# Reading a nanobody interface on the Prp19 U-box

An isoleucine sits on a loop of the U-box domain of human pre-mRNA-processing factor 19 (Prp19), offering a hydrophobic side chain between a proline and a pair of asparagines. This domain is our target, and the binder is a nanobody. Every verdict on binding here comes from evaluating predicted structures, so structures and outcomes alike are computed, not measured.

Target sequence: SLICSISNEVPEHPCVSPVSNHVYERRLIEKYIAENGTDPINNQPLSEEQLIDIKVAHPIRPKPPSATSIPA

Starting nanobody: QVQLQESGGGLVQPGGSLRLSCAASGFTSSNYTMSWVRQAPGEGREWVSSISWIDGSPYYDDSVKGRFTIARDNVKNTLYLLMDSLKSDDTAVYYCTTFLFDRDDDSLTTVWGQGTQVTVSS

Structure prediction before any mutation:
């Protein structure tokens, strides 16, 4: 499965860190990099420019009914 | 509320062994990455090891590779660090850490335990 290693949820905008080969939600790993400059899994230096976007071929999650949040 | 509690530290001779434990509570599942970080007196924090919940892959700082083993019991929500061949340079307070993400305000924080002291005597 395609699961973010920070949030433990399916990312809306998945990317891969080339230093750990882990998948992240782009916005979360970008926040982590801004504060730490490292990959959270192995503490290796990591910059936003190194992140590799994962192309999602179709929508995977249905929208929740009329509610504004997605169940975890 | 998410809480981490370390145990298993102590005083040991060079070349000795210890097993650290980190009990995690307040999570709805065991789906989270956990890490060990240490801090020696007067020093900054140094990452030691992490383990991925997704595939169980362990990661180590080069200074401990081959001597330390990280392991995780997902049923008990407990993280372990088995430390062999201890050296004086390993003396530090050892912390267990993980991430806390709040979808409501999109905040990301690192949760820290209280730490457990490891002292390798001269």
């Amino acid at each position: 499965s395609l699961i973010c290693s920070i949030s433990n949820e399916v990312p809306e905008h998945p990317c891969v860190s080339p230093v750990s080969n882990h998948v992240y939600e782009r916005r979360l790993i970008e926040k982590y990099i801004a504060e730490n400059g490292t990959d959270p899994i192995n503490n290796q230096p990591l910059s936003e420019e190194q992140l590799i976007d994962i192309k999602v071929a179709h929508p995977i999650r249905p929208k929740p009914p009329s509610a504004t949040s997605i169940p975890a | 509320q998410v809480q981490l509690q370390e145990s298993g530290g102590g005083l040991v001779q060079p070349g000795g062994s210890l097993r650290l434990s980190c009990a995690a509570s307040g999570f709805t599942s065991s789906n989270y990455t956990m890490s060990w970080v240490r801090q020696a007196p007067g020093e900054g924090r140094e990452w030691v090891s992490s383990i991925s919940w997704i595939d169980g892959s362990p990661y180590y700082d080069d200074s401990v590779k081959g001597r330390f083993t990280i392991a995780r019991d997902n049923v008990k929500n407990t993280l372990y660090l088995l430390m062999d061949s201890l050296k004086s340079d390993d003396t530090a307070v050892y912390y267990c850490t993980t991430f806390l993400f709040d979808r409501d305000d999109d905040s990301l924080t690192t949760v820290w335990g209280q730490g457990t002291q490891v002292t390798v005597s001269s």

Numbering is sequential along each chain, with no antibody scheme, and residues belong to the binder unless marked as the target's. That isoleucine is target I41, initially flanked by the binder's T33 and Y59. In CDR3, F99 and F101 meet hydrophobic target side chains, while D106 pairs with target R27 and K31.

## Trial 1: I54R

What happens when I54R puts a long, charged side chain into CDR2?

Result: The modelled interface holds level, and the starting design remains the running best. Arginine lies against target I3, as isoleucine does, and adds a hydrogen bond to its backbone. W53 also gains a hydrogen bond, but F99 and L108 lose some packing, which may offset the gains.

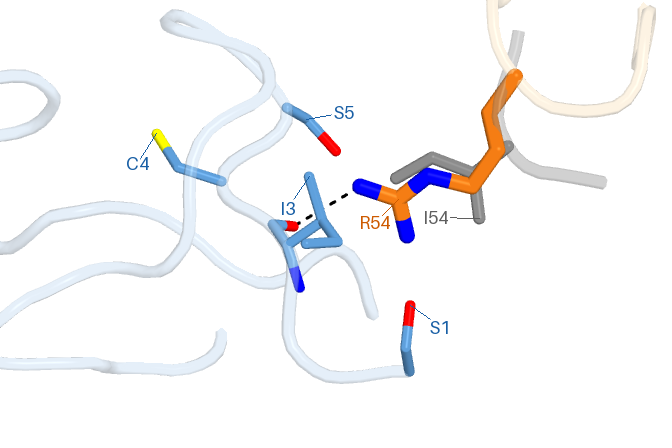
I54R beside target I3, C4 and S5, with the old side chain gray, the new one orange and target residues blue. Dashes in these pictures mark polar contacts in a single prediction; the text goes by what most predictions agree on, which may be fewer bonds.

## Trial 2: Y32N

Does it matter if Y32N trades a CDR1 ring for a small amide?

Result: Predicted binding is about the same, and the replacement is not kept. Either side chain only grazes target N8, so the ring apparently has little to give up here.

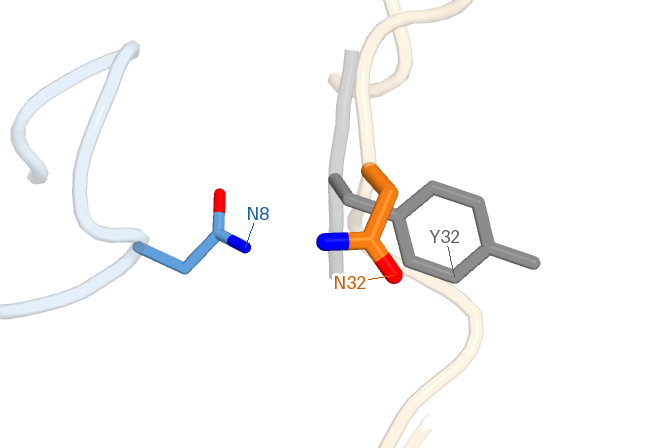
Y32N near target N8.

## Trial 3: Y32N+L100A+S107T

What if two CDR3 changes join in, as Y32N+L100A+S107T?

Result: The variant ties with the running best in silico and is set aside. Beforehand, L100 has no consistent partner, while Y32 and S107 merely brush target N8 and K31, respectively. The variant's placement is too uncertain to read new contacts.

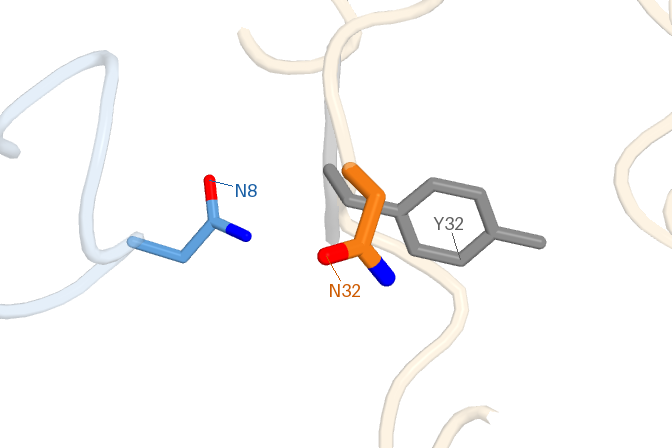
The Y32N replacement with target N8.

## Trial 4: N31H+Y32N+R103K

How does N31H+Y32N+R103K, spanning CDR1 and CDR3, fare?

Result: It is predicted to bind about as well, so the running best stands. Position 31 loses its backbone hydrogen bond to target N8, but S29 supplies one, and N32 bonds to the backbone of target C4. K103 forms a salt bridge with target E9, which arginine hardly reaches. Polar contacts are rearranged without evident net benefit.

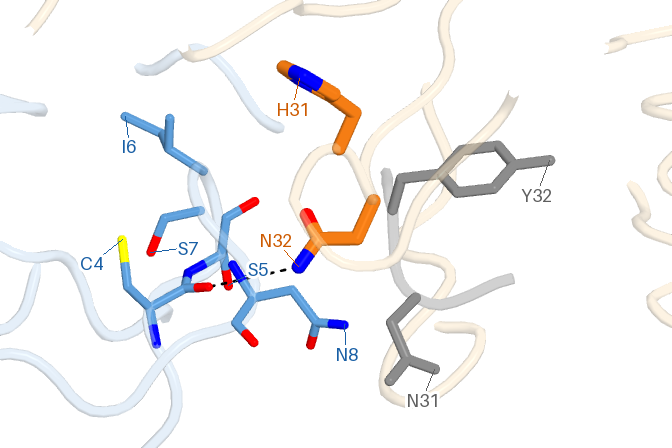
N31H and Y32N along target residues C4 to N8.

## Trial 5: Y59V

What follows when Y59V shortens an aromatic side chain in CDR2?

Result: The computed outcome scarcely moves, and tyrosine stays. Y59 hydrogen-bonds to target H22 and rests on target I41 and N42. Valine's side chain cannot make that bond, and without a reliable pose the tolerance goes unexplained.

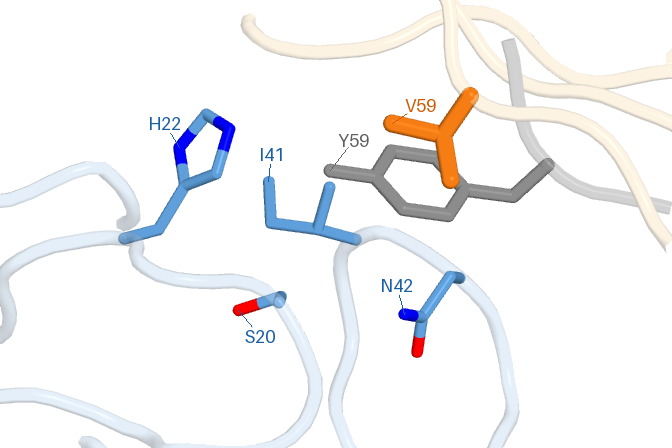
Y59V with target S20, H22, I41 and N42.

## Trial 6: T109G

Does removing a CDR3 side chain through T109G make a difference?

Result: The design neither outperforms nor underperforms in silico, and is not adopted. Neither residue holds a lasting contact with the target. Elsewhere, S52 gains packing on target I41 while F99 loses it on target Y32, among shifts that seem to cancel.

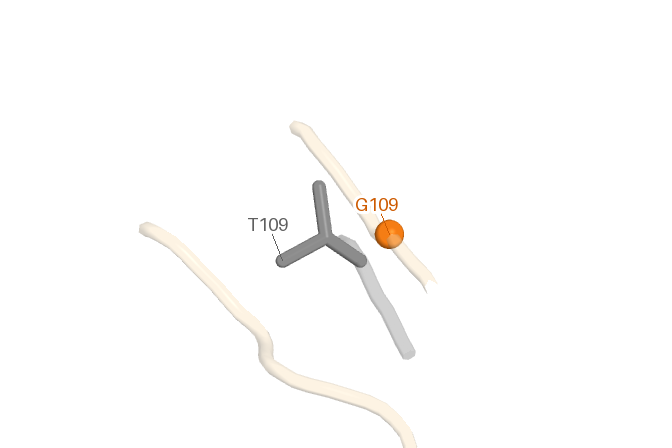
T109G, with no target residue close enough to draw.

## Trial 7: S50M

What does S50M, a longer and more hydrophobic residue in CDR2, do?

Result: The variant is predicted to bind worse and is dropped. Serine sits just at the edge of target P40 and I41. Methionine may be too bulky for that space, although its own position is not reliably predicted.

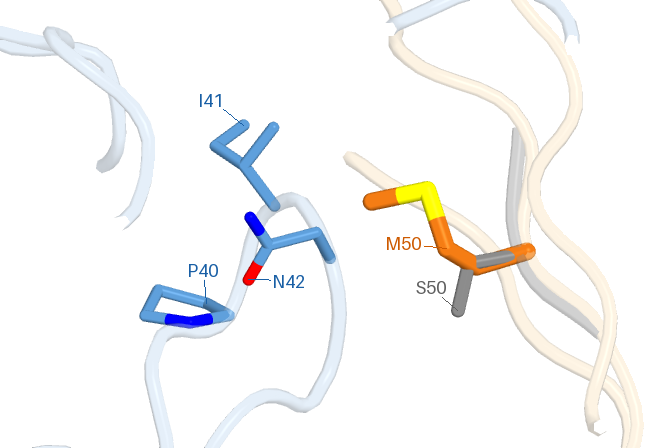
S50M near target P40, I41 and N42, with the old binder laid onto the new pose.

## Trial 8: Y32A+Y59V+F99M

What if Y32A+Y59V+F99M takes a ring out of each CDR?

Result: Predicted binding stays roughly level, and nothing is carried forward. The replaced F99 lies against target I6, Y32 and P40, and Y59 against target I41 and N42. Methionine might preserve some hydrophobic contact, but the pose is too doubtful to explain the tie.

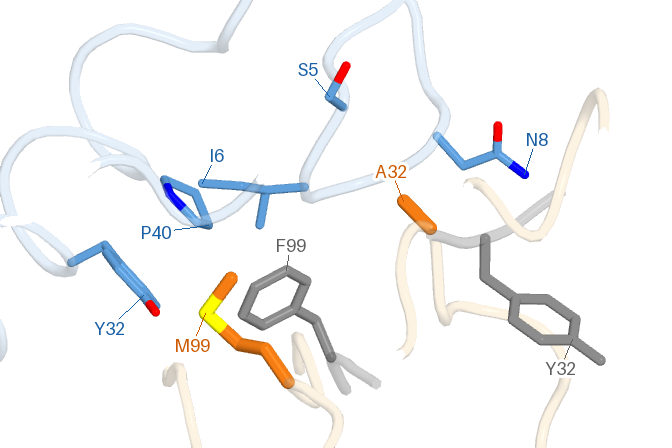
F99M and Y32A with target S5, I6, N8, Y32 and P40.

## Trial 9: T33I

How does the interface respond when T33I swaps a CDR1 hydroxyl for an ethyl group?

Result: The modelled interface improves, making this the running best. Threonine contacts only target I41, whereas isoleucine also reaches target S5 and P40. It keeps the branched shape while adding nonpolar surface, which probably suits the target's adjacent proline and isoleucine.

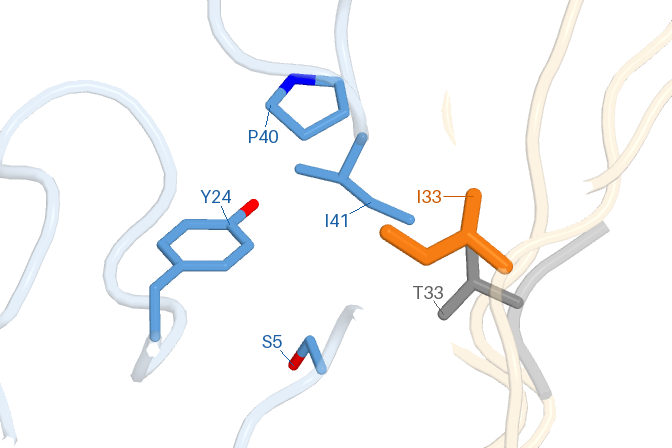
T33I with target S5, Y24, P40 and I41.

## Trial 10: I54R

With I33 in place, what does I54R do?

Result: It outperforms the running best in silico and is kept. In this background, I54 only skims target S5 and N8, while arginine settles against target I3. Reach may matter more than charge, since no salt bridge appears. Compare trial 1, where isoleucine already contacts target I3: a replacement's value can depend on its surroundings.

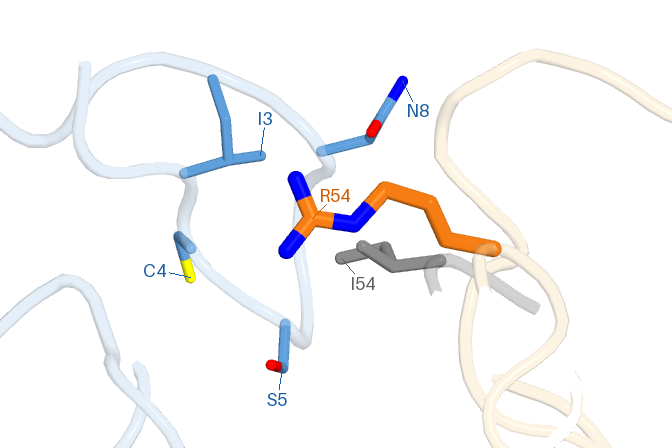
I54R with target I3, C4, S5 and N8.

## Trial 11: Y32R+S52N+R54I

What if Y32R+S52N+R54I moves the arginine from CDR2 to CDR1?

Result: There is little predicted difference, so the running best is unchanged. R32 preserves tyrosine's contacts with target S5 and N8 and picks up target I3, perhaps compensating as position 54 shifts to target N8. Position 52 stays marginal beside target H22 and I41.

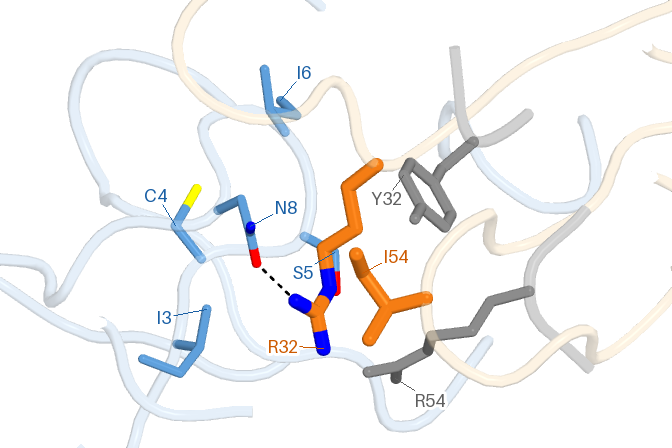
Y32R and R54I near target I3, S5 and N8.

## Trial 12: Y59F+F101Q+R103F

Where does Y59F+F101Q+R103F, across CDR2 and CDR3, lead?

Result: The modelled interface deteriorates sharply, and the set is rejected. F59 retains its packing but lacks the hydroxyl that bonds to target H22. Q101 puts a polar group near hydrophobic target L28, and F103 forfeits the salt bridge that R103 now makes with target E9. D106 also loses its backbone bond to target K31. Any of these could contribute.

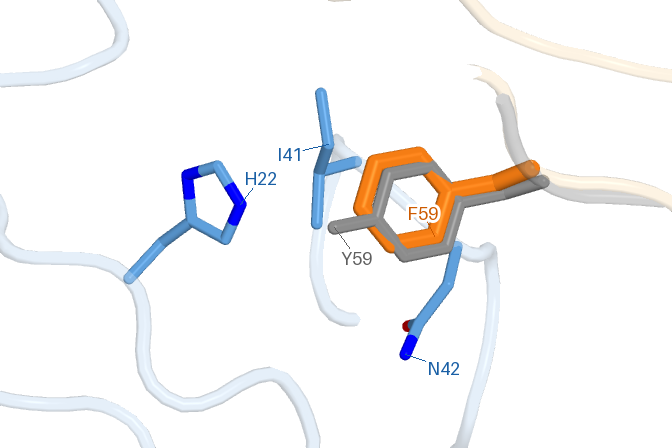
Y59F with target H22, I41 and N42.

## Trial 13: S50V+Y59M+D106H

What would you expect from S50V+Y59M+D106H in the same loops?

Result: This design is predicted to bind far worse and is discarded. No dependable pose emerges, so we reason from the old contacts. Histidine lacks the negative charge that pairs D106 with target R27 and K31, methionine lacks the hydroxyl for target H22, and valine may crowd target I41. Their effects cannot be separated.

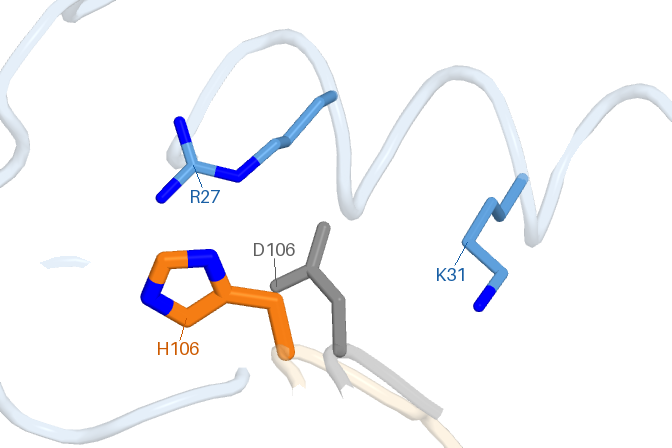
D106H with target R27 and K31.

## Trial 14: I33F+F99Y+R103Y

How do the aromatic replacements I33F+F99Y+R103Y compare?

Result: Together they underperform badly in silico, and none is retained. I33 and F99 both contact target P40 in the running best, so enlarging them may overfill that region. Tyrosine at 103 also cannot form a salt bridge with target E9. These remain inferences, because the new arrangement is uncertain.

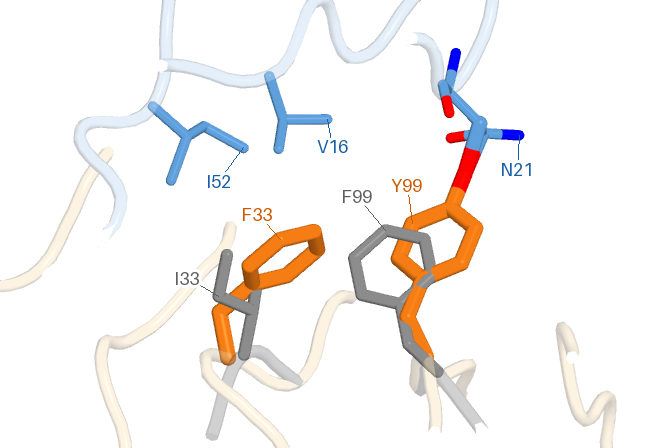
I33F and F99Y with target V16, N21 and I52, the old binder laid onto the new pose.

## Trial 15: Y32N+R103K+T110Y

What comes of Y32N+R103K+T110Y, which removes a ring from CDR1 and adds one to CDR3?

Result: The design is predicted to bind far better and becomes the running best. T110 has no regular partner, whereas Y110 hydrogen-bonds to E35 and N36 on the target's helix. F101 and L108 gain packing on that helix too. N32 bonds to the backbone of target S5 in place of tyrosine's bond to target N8, and K103 maintains the bridge to target E9. Wider coverage of the helix is a plausible explanation, but T110Y is never tested alone.

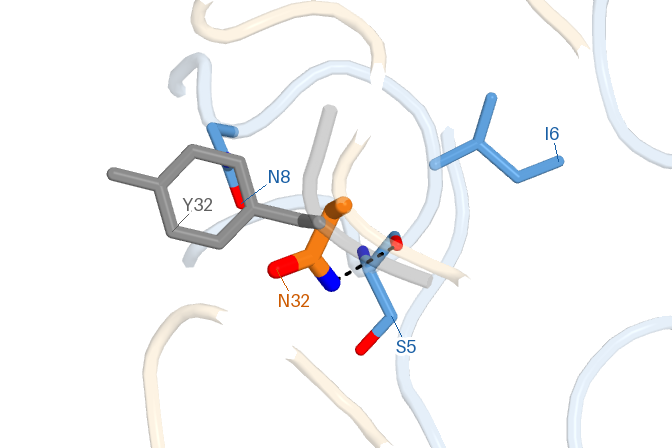
Y32N with target S5, I6 and N8.

## Trial 16: F99L

What changes when F99L makes this CDR3 residue aliphatic?

Result: The two designs are comparable in silico, and F99 stays. Leucine meets the same target residues, I6, Y32 and P40, suggesting that this patch accepts hydrophobic bulk with or without a ring.

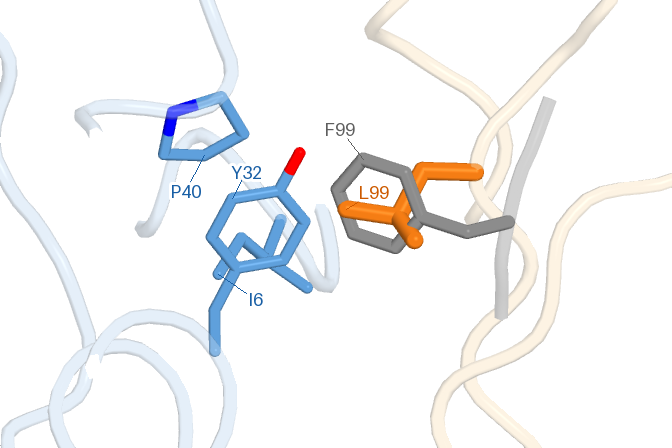
F99L with target I6, Y32 and P40.

## Trial 17: K103R

Does the choice of positive residue in CDR3 matter when K103R restores arginine?

Result: The modelled interface is about as good as before, and lysine is retained. Both form the salt bridge with target E9. Arginine adds packing there but also approaches the like charge of target R27, possibly an even trade.

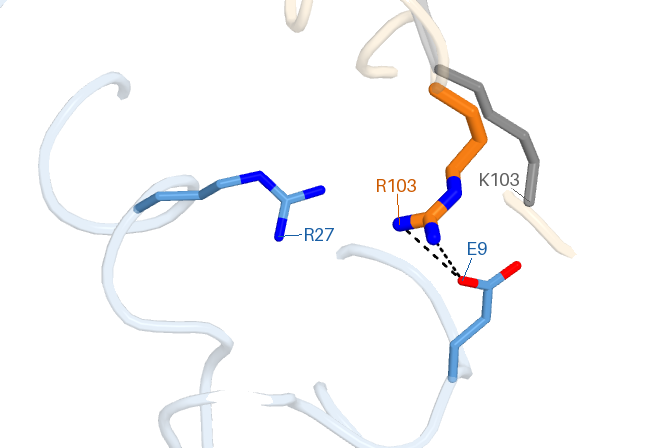
K103R with target E9 and R27.

## What the predictions favor

The overall best comes from trial 15. It carries Y32N+T33I+I54R+R103K+T110Y, has a confidently modelled interface, and is predicted to bind far better than the start.

Final nanobody: QVQLQESGGGLVQPGGSLRLSCAASGFTSSNNIMSWVRQAPGEGREWVSSISWRDGSPYYDDSVKGRFTIARDNVKNTLYLLMDSLKSDDTAVYYCTTFLFDKDDDSLTYVWGQGTQVTVSS

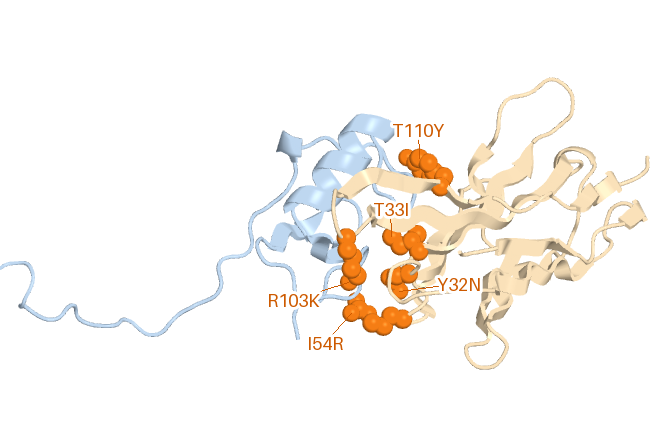
The final complex, with the target pale blue, the binder pale orange and side chains that differ from the start as orange spheres.

Around target P40 and I41, the predictions favor moderate hydrophobic bulk: isoleucine at binder position 33 and phenylalanine or leucine at 99. Y59 and framework W47 cover the neighbouring target asparagines, though valine at 59 is tolerated in the starting design. Toward the target's N-terminus, arginine at 54 helps once I33 is present, and N32 offers an amide to the target's backbone.

In CDR3, the favored design matches charges, with lysine or arginine at 103 facing target E9 and aspartate at 106 facing target R27 and K31. It covers the target's helix with hydrophobic F101 and L108 and hydrogen-bonding Y110.

The predictions argue against methionine at 50. They also disfavor combinations that enlarge 33 and 99 or remove the charge at 103 or 106, although no single replacement in those sets can be assigned the blame.